# Fitting a helical minibinder to RsfS

The surface this binder covers on the bacterial ribosomal silencing factor RsfS is a face of β-sheet, bordered by loops and a short helix. It mixes hydrophobic and aromatic side chains with several acidic ones. The binder, 93 residues long, meets it with its second and third helices.

Target sequence: MSQNEFINKNVDEIADNKELEFPLNIAMASAWILGNFKGINLKVLDMRKTTSLADYFVLASATNSAMANAMSDEIGKQMKRKGQTIVSKEGLHQSTDWILIDAGDIIVHIFDESSREAYDIDNLWSVPSVDIPNEYYYSDEAESTSGDEKGYF

Starting binder: QKLEELIKKYKELMEELKKLKEKNKKNPKKIKIMDKLIKLLEEVLEGFEYLKEKKDDDDDDDDDDDEAFRSLYRRGLYRHEIASKQLKKLKNQ

Co-folded model of the target and the binder:
């Protein structure tokens, strides 16, 4: 199975899951993508009762700029493939310390670790988080058995 | 009209950030955060000023400009809300 086929299959499984009502399905698919690209400290915040900005925020930390860019690129690609309009996709002044992808009902935030703590988007609003399945997180066991560092997977 | 109101809110927030930055010159962690927030707001404010000038200039009244305005306006709203909450947090430290 190619990298693209693997990602598409997993995204479709989540995005087409009838138990995840739109736009939560897209938020959760975004969280899966971020985890598949080795994102850490994943969160999906339910913003529906506190702001008109979006229904969900999706947060992840990236340990380097290449990872953050790869996460951002794949989010954009999958949003397009699933017919989600991206309103904007921005780093703060060409920086990768905080990448923001506005998809209307969903806003995805990708941070480096120091910026994650400094901006503290996690706690700016008192909102519930959605439980994220453990299998969304990248597993060293799966990747290390393949030995493929390009991995996407 | 709504754009002018948002421009005013941006300028007020940037001024508050600059004043707080002066009060916290000896705290490099807070300075770093405030510099990033100021830069975030400046980027959007420049876009707002550009769109305001286009509206005052009569030669470009088309639909593409309306969509660019709505996209920038939406981005402006959430960036302002994030920066405002960050400012409140920084004041409380």
């Amino acid at each position: 199975m190619s990298q693209n086929e693997f990602i598409n299959k997993n995204v479709d499984e989540i995005a087409d899951n009838k138990e995840l009502e739109f736009p939560l399905n897209i938020a959760m698919a975004s969280a899966w993508i971020l985890g598949n690209f080795k994102g850490i400290n994943l969160k999906v915040l339910d913003m529906r009762k506190t702001t008109s900005l979006a229904d969900y925020f999706v947060l992840a930390s990236a340990t380097n700029s290449a990872m953050a860019n790869a996460m951002s690129d794949e989010i954009g690609k999958q949003m397009k493939r699933k017919g989600q309009t991206i309103v904007s996709k921005e780093g703060l002044h060409q920086s990768t310390d905080w990448i923001l992808i506005d998809a209307g009902d969903i806003i995805v935030h990708i941070f480096d670790e120091s910026s994650r703590e400094a901006y503290d988007i996690d706690n700016l609003w008192s909102v519930p988080s959605v439980d994220i399945p453990n299998e969304y997180y990248y597993s060293d066991e799966a990747e290390s058995t393949s030995g493929d560092e390009k991995g996407y997977f | 009209q709504k754009l002018e109101e948002l421009i005013k809110k941006y300028k007020e927030l940037m001024e508050e950030l600059k004043k707080l930055k002066e009060k916290n010159k000896k705290n490099p962690k807070k300075i770093k955060i405030m510099d990033k927030l100021i830069k975030l707001l400046e980027e959007v404010l420049e876009g707002f000023e550009y769109l305001k000038e286009k509206k005052d200039d009569d030669d470009d009244d088309d639909d593409d400009d309306d969509e660019a305005f709505r996209s920038l306006y939406r981005r402006g709203l959430y960036r302002h809300e994030i920066a405002s909450k960050q400012l409140k947090k920084l004041k409380n430290q």

Every structure and outcome here is a computational prediction, and none comes from an experiment. Each variant is built on, and compared with, the best design so far, called the baseline. Changes always refer to binder residues.

## Helix 3 over the sheet, helix 2 alongside

What Tyr78Trp/Lys85Phe does, in the prediction, is leave binding about as it was. On helix 3, Tyr78 lies against target Leu53, Leu100, Asp102 and Ile107. The pose shifts in this variant, and the bulkier tryptophan meets target Phe57, His109 and Trp125 instead. Phe85 keeps the lysine's contact with target Leu124 but loses Trp125. One set of contacts seems to be traded for another, and the starting design remains the baseline.

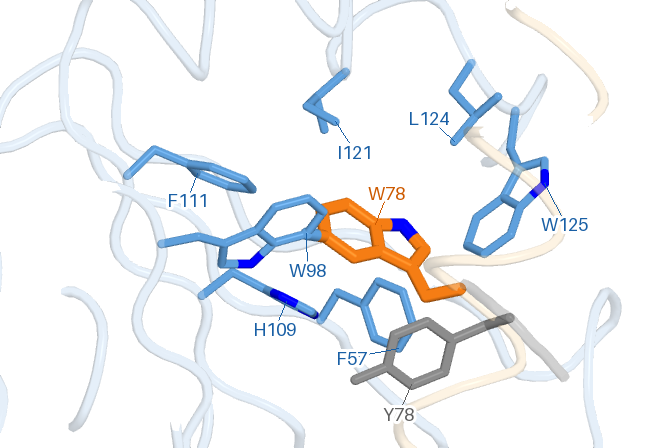
Tyr78Trp near target Phe57, His109 and Trp125, with the old binder laid onto the new pose, the old side chain gray, the new one orange and target residues blue. The close-ups each come from a single predicted structure, whose polar contacts are dashed; the text counts only contacts that most of the models share.

Glu43Asp/Arg74Glu yields a binder predicted to grip the target less firmly than the baseline. Glu43, on helix 2, hydrogen-bonds to target His93. Arg74, on helix 3, forms a salt bridge with target Asp102 and hydrogen-bonds to the backbone of Leu53 and Gly104. The variant has no reliable pose, but putting an acid beside Asp102 is a plausible cause. Neither change is kept.

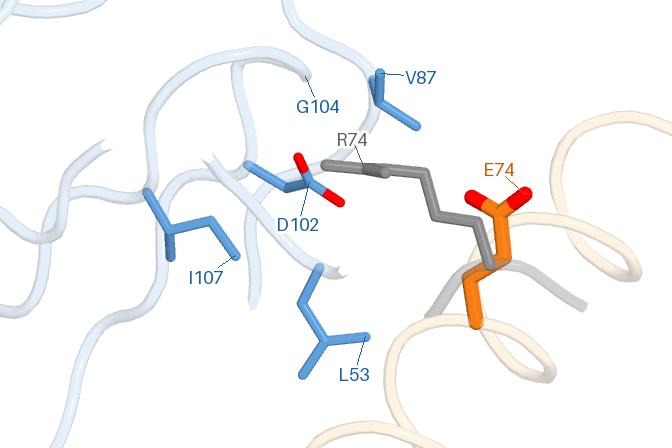
Arg74Glu with target Leu53, Asp102 and Gly104.

The Leu37Ala/Leu77Gln mutant should bind more avidly than the baseline. Ala37 gives up the leucine's contact with target Tyr119, while Gln77 settles against target Leu53, which Leu77 only grazed. Binder Ile33 now reaches Tyr119, and Lys32 and Lys36 gain contacts with target Ser115 and Trp98, respectively. A smaller residue at 37 may let helix 2 seat differently, though either change could be responsible. Both enter the baseline.

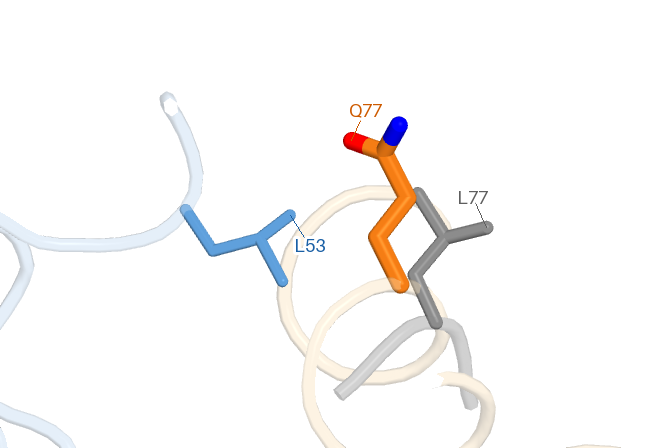
Leu77Gln beside target Leu53.

## The acidic residues around the sheet

What Arg74Gln/Ile82Val/Lys89Glu does is sharply reduce predicted binding, leaving no dependable pose. Glutamine cannot reproduce Arg74's salt bridge to target Asp102. Valine shortens a side chain that rested on target Trp125, and glutamate reverses the charge that paired with target Asp120. Any of these could hurt, and all are dropped.

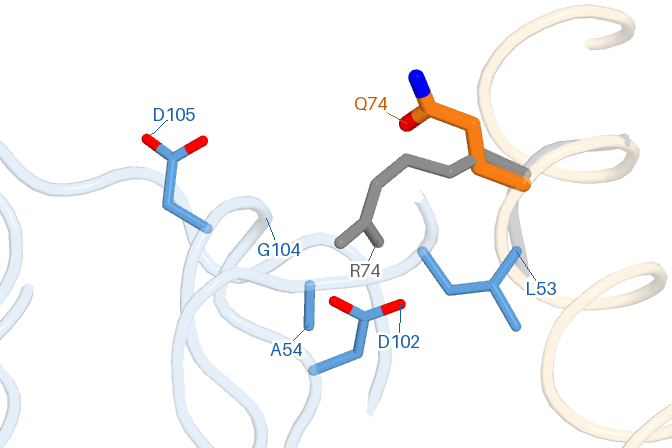
Arg74Gln near target Leu53, Asp102 and Gly104, with the variant laid onto the earlier pose.

Lys32Ala/Lys39Asn/Arg74Tyr yields a binder expected to hold the target less firmly. The pose shifts, and none of the new side chains makes a lasting contact. Lys39 only brushed target Glu90, but Lys32 had a salt bridge to target Asp97 and a hydrogen bond to Ser115, and Arg74 had its network around target Asp102. Losing those polar links is the likelier explanation. The baseline stands.

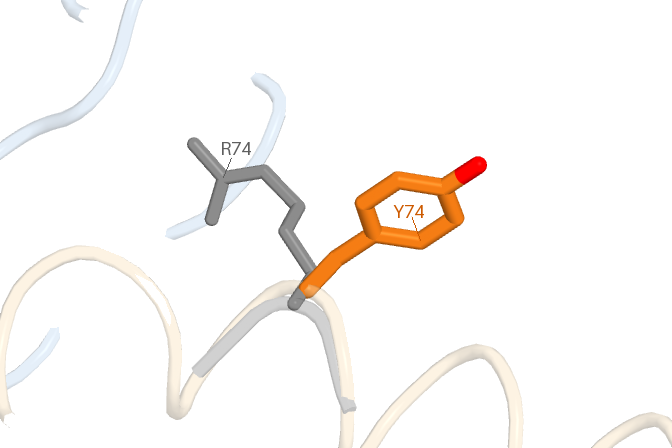
Arg74Tyr, with the old binder laid onto the new pose and no target residue close enough to draw.

The Lys32Phe/Arg79Met mutant should bind less avidly than the baseline. Phe32 rests on target Ala118 in place of the lysine's bonds to Asp97 and Ser115. Arg79 lay against target Glu90, whereas methionine only skims Leu92 and Leu100. Both changes remove a positive charge near an acid, apparently with too little packing in return, and neither is retained.

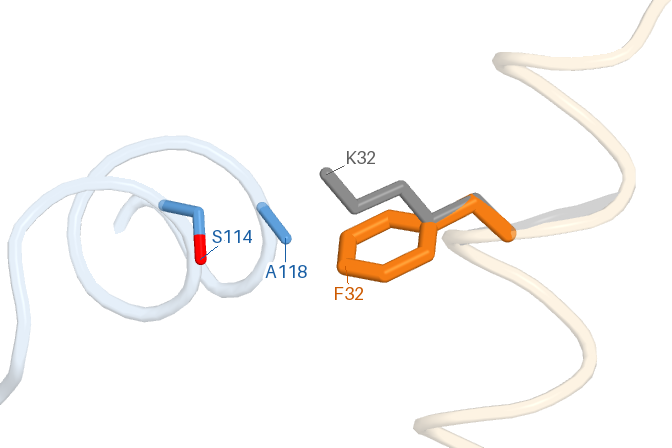
Lys32Phe near target Ser114 and Ala118, with the old binder laid onto the new pose.

## The middle of the sheet and the short helix

What Tyr78Leu/Gln86Tyr does is greatly boost predicted binding. Leu78 keeps the tyrosine's contacts with target Leu100 and Ile107 while letting go of Leu53 and Asp102. Tyr86, like the glutamine, hydrogen-bonds to the backbone of target Tyr119 and lies against Leu124. The contacts hardly account for so large a gain. Leucine may suit the aliphatic sheet surface better, or the new ring may cover more of the hydrophobic edge. The pair becomes part of the baseline.

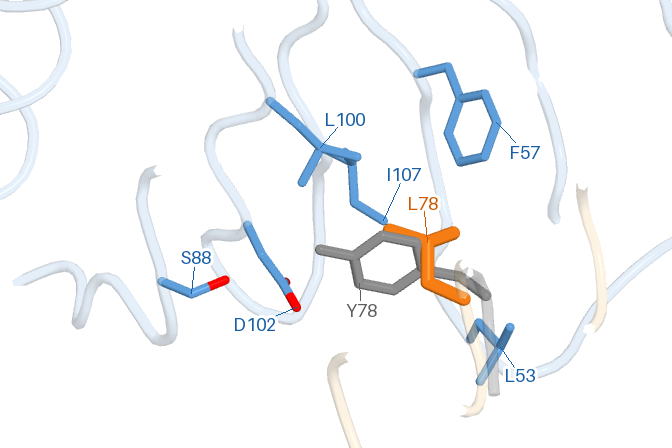
Tyr78Leu among target Leu53, Leu100, Asp102 and Ile107.

Lys32His/Arg75Val yields a binder with a far weaker modelled grip. In this baseline, Lys32 lies across target Ala118 and Tyr119, and histidine holds neither. Arg75 rests on target Ser88 and pairs with Glu90, while the short, uncharged valine scarcely reaches Ser88. Both positions seem to lose useful reach, and the variant is discarded.

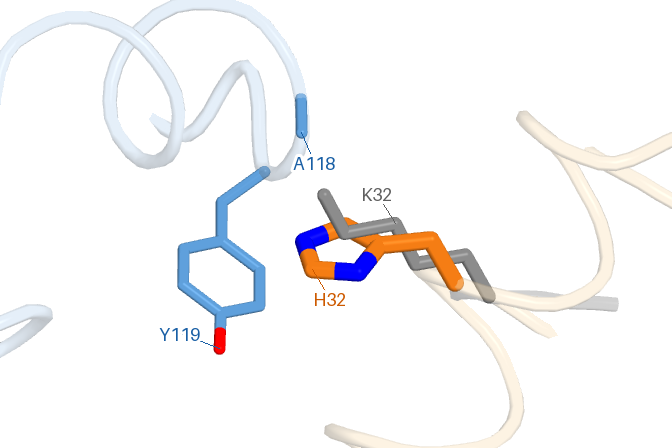
Lys32His beside target Ala118 and Tyr119.

The Ile33Leu/Lys85Leu mutant should bind less avidly than the baseline. Position 33 grazes target Ala118 with either side chain, and Leu85 sits on target Leu124 and Trp125 just as the lysine does. A few contacts even appear elsewhere, so the contacts do not explain the decline. The baseline is unchanged.

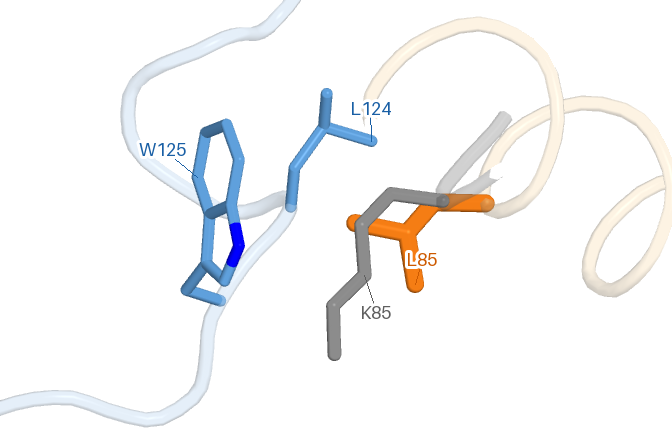
Lys85Leu against target Leu124 and Trp125.

What Lys36Gln/Arg79Lys/Lys85Phe does is cut predicted binding severely. Lys36, on helix 2, stretches along target Leu92, Trp98 and Tyr119 and hydrogen-bonds to the Leu92 backbone. Glutamine keeps only Tyr119, with which it forms a hydrogen bond. Lys79 touches target Leu92 but loses the arginine's salt bridge to Glu90, suggesting that charge alone is insufficient there. Phe85 retains target Trp125 and loses Leu124. The blame cannot be divided, and none of these changes stays.

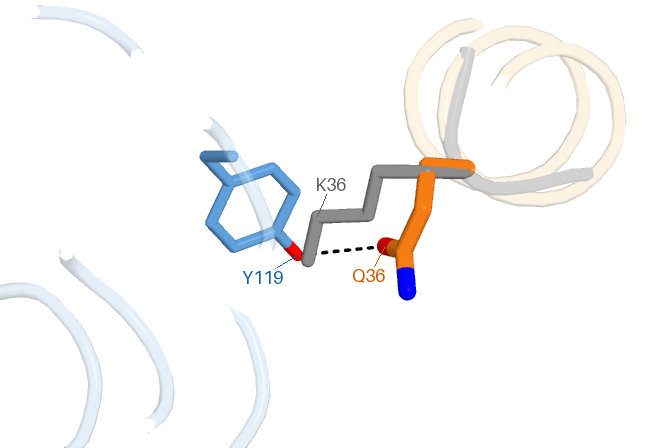
Lys36Gln beside target Tyr119, with the old binder laid onto the new pose.

Lys36Glu/Arg74Ala yields a binder predicted to grip far less firmly, and no convincing pose emerges. Alanine offers nothing to target Asp102 or the nearby backbone. Glu36 replaces the lysine lying along target Trp98 and Tyr119 and brings a negative charge toward an already acidic region. Both helices probably lose an attachment point, and the variant is set aside.

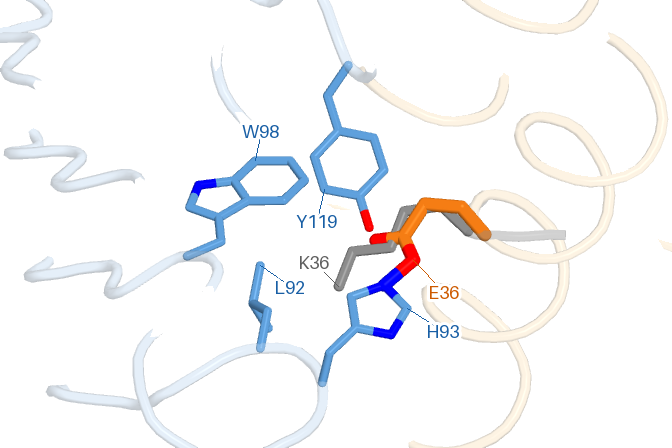
Lys36Glu with target Leu92, His93, Trp98 and Tyr119.

## The loops at Trp125 and the flank at Tyr119

The Glu81Phe/Lys89Arg mutant should bind more avidly than the baseline. Glu81, on helix 3, hydrogen-bonds to target Thr51 and touches Leu53 and Trp125. Phenylalanine gives up the hydrogen bond but nestles among target Met47, Thr50, Thr51, Leu53, Phe57 and Trp125, a largely nonpolar pocket that should suit a ring. Arg89 preserves the salt bridge to target Asp120 and packs more closely against it. The ring is a tempting explanation, but it is not tested alone. Both changes are carried forward.

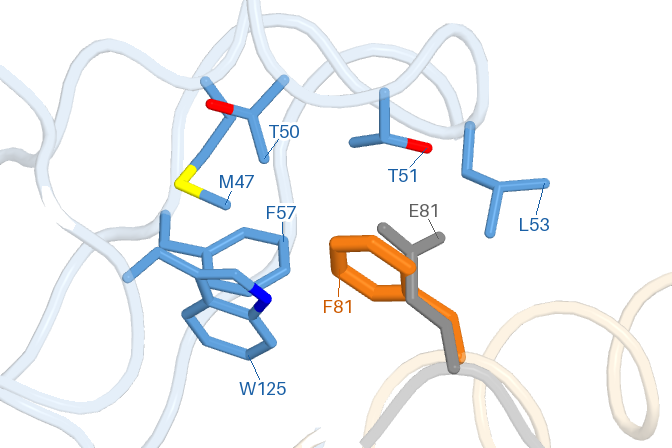
Glu81Phe among target Met47, Thr50, Thr51, Leu53, Phe57 and Trp125.

What Glu5Val/Leu40Arg does is greatly reduce predicted binding. Neither Glu5, on helix 1, nor Leu40, on helix 2, has a persistent target contact in the baseline, and the variant cannot be placed with confidence. The contacts offer no explanation, though an effect on the binder's own fold is possible. The pair is not adopted.

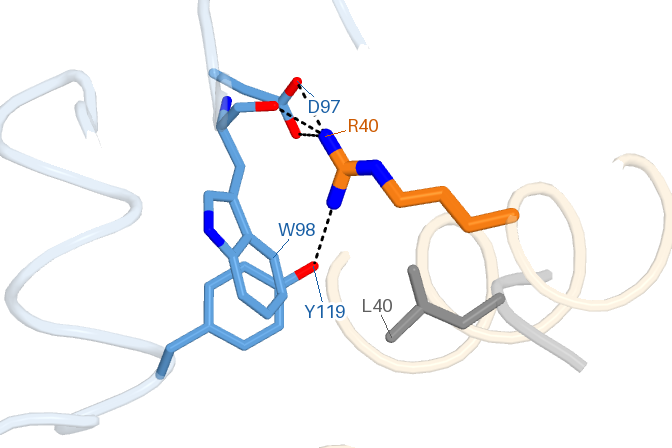
Leu40Arg near target Asp97, Trp98 and Tyr119.

Lys32Phe/Ile33Val/Lys85Ala yields a binder expected to grip about as firmly as the baseline. Phe32 covers target Ala118 and Tyr119 as the lysine does, while the shorter Val33 loosens its contact with both. Ala85 still touches target Leu124 and Trp125, suggesting that this contact needs little side chain. With no clear gain, the baseline holds.

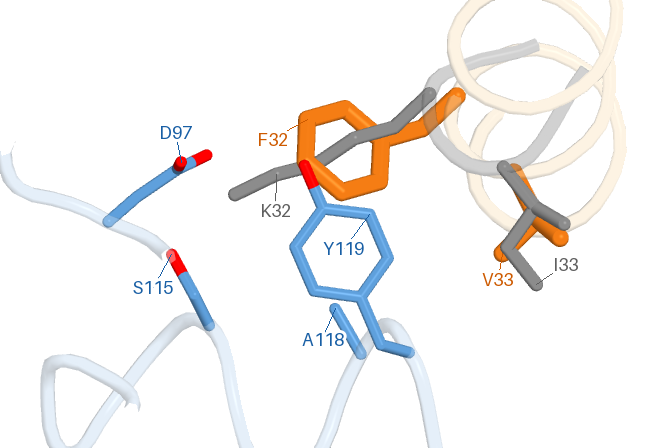
Lys32Phe and Ile33Val with target Asp97, Ser115, Ala118 and Tyr119.

## Glu90 and the far side of the sheet

The Arg79Met/Phe81Glu mutant should bind far less avidly than the baseline. Met79 loses the salt bridge to target Glu90 and only brushes Leu100. Glu81 hydrogen-bonds to target Thr51 and Trp125 but no longer reaches Met47, Thr50 or Phe57. Those hydrogen bonds seem a poor exchange for a filled pocket and a salt bridge, so Arg79 and Phe81 remain.

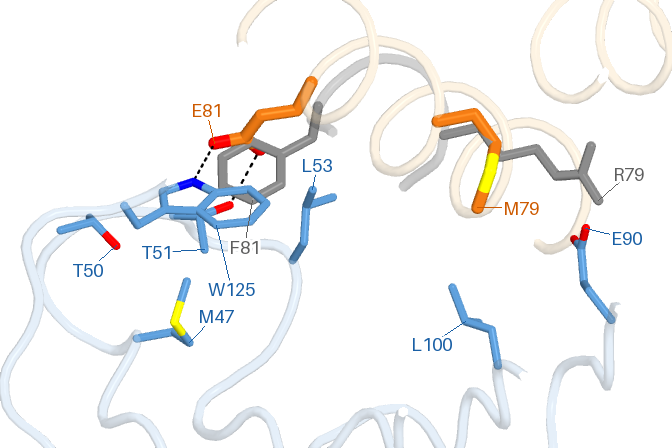
Phe81Glu and Arg79Met with target Thr51, Leu53, Glu90, Leu100 and Trp125.

What Arg74Glu/Arg75Lys does is lower predicted binding steeply. Lys75 trades the arginine's contact with target Ser88 for a salt bridge to Glu90. Glu74, however, loses the bonds to target Asp102 and the Leu53 and Gly104 backbone, and only grazes Val87. Position 74 is the stronger suspect, since every variant replacing that arginine fares worse, albeit always alongside other changes. Both arginines stay.

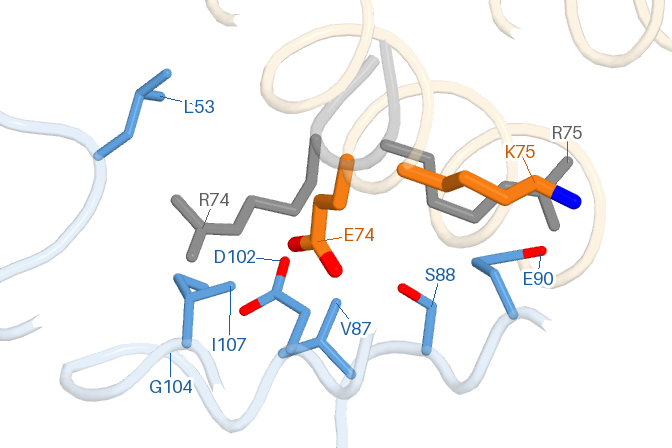
Arg74Glu and Arg75Lys with target Leu53, Val87, Ser88, Glu90 and Asp102.

Arg75His/Phe81Leu/Arg89Asn yields a binder predicted to hold the target much less firmly, without a trustworthy pose. His75 replaces the arginine resting on target Ser88, Leu81 puts a smaller side chain at the pocket beside target Trp125, and Asn89 cannot form a salt bridge with target Asp120. Helix 3 probably weakens at several points at once, and the changes are dropped.

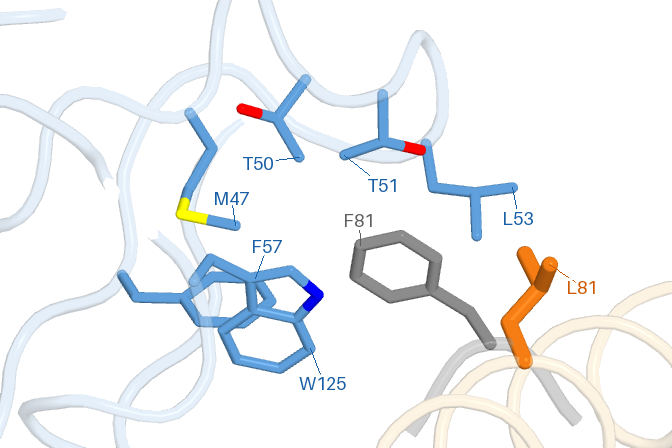
Phe81Leu near target Met47, Leu53, Phe57 and Trp125, with the variant laid onto the earlier pose.

The Leu40Arg/Asp66Gln/Lys85Ala mutant should bind more avidly than the baseline. Arg40 forms a salt bridge with target Glu90, where leucine had no lasting contact. Position 66 stays clear of the target, and Ala85 maintains contact with target Leu124 and Trp125. Elsewhere, binder Lys32 pairs with target Asp97, and binder Ser71 hydrogen-bonds to the backbone of target Val87. The new salt bridge may help, but Leu40Arg fared badly with Glu5Val, so its value appears to depend on context. All three changes are kept.

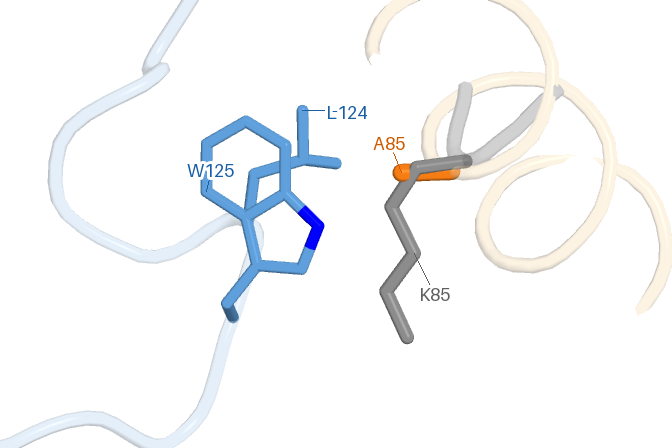
Lys85Ala against target Leu124 and Trp125.

## The complete interface

That variant is the best design overall, with a confidently modelled interface and predicted binding far better than at the start. It carries Leu37Ala/Leu40Arg/Asp66Gln/Leu77Gln/Tyr78Leu/Glu81Phe/Lys85Ala/Gln86Tyr/Lys89Arg.

Final binder: QKLEELIKKYKELMEELKKLKEKNKKNPKKIKIMDKAIKRLEEVLEGFEYLKEKKDDDDDDDDDDQEAFRSLYRRGQLRHFIASAYLKRLKNQ

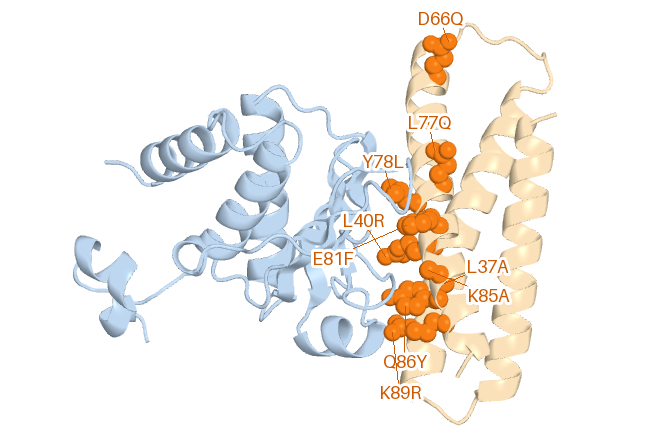
The final complex, with the target pale blue, the binder pale orange and side chains that differ from the start as orange spheres.

Because the changes come in groups, single-position preferences are inferences. The predictions favor a hydrophobic center on binder helix 3: leucine at 78 over target Ile107, phenylalanine at 81 in the pocket between target Met47, Phe57 and Trp125, isoleucine at 82 against target Trp98 and Trp125, and tyrosine at 86 by target Tyr119 and Leu124. Alanine suffices at 85.

Around that center, they favor long, positive side chains facing the target's acids. Binder Arg74 bonds to target Asp102 and the neighboring backbone, Arg75 and Arg79 meet target Glu90, joined by Arg40 in the final design, and Arg89 meets target Asp120. On helix 2, Lys36 lies along target Trp98 and Tyr119 near Asp97, while position 32 seems less strict, accepting phenylalanine in one setting.

The predictions argue against acidic or neutral replacements at binder positions 36, 74 and 89, against exchanging the arginines at 75 and 79 for shorter side chains, and against giving up the ring at 81.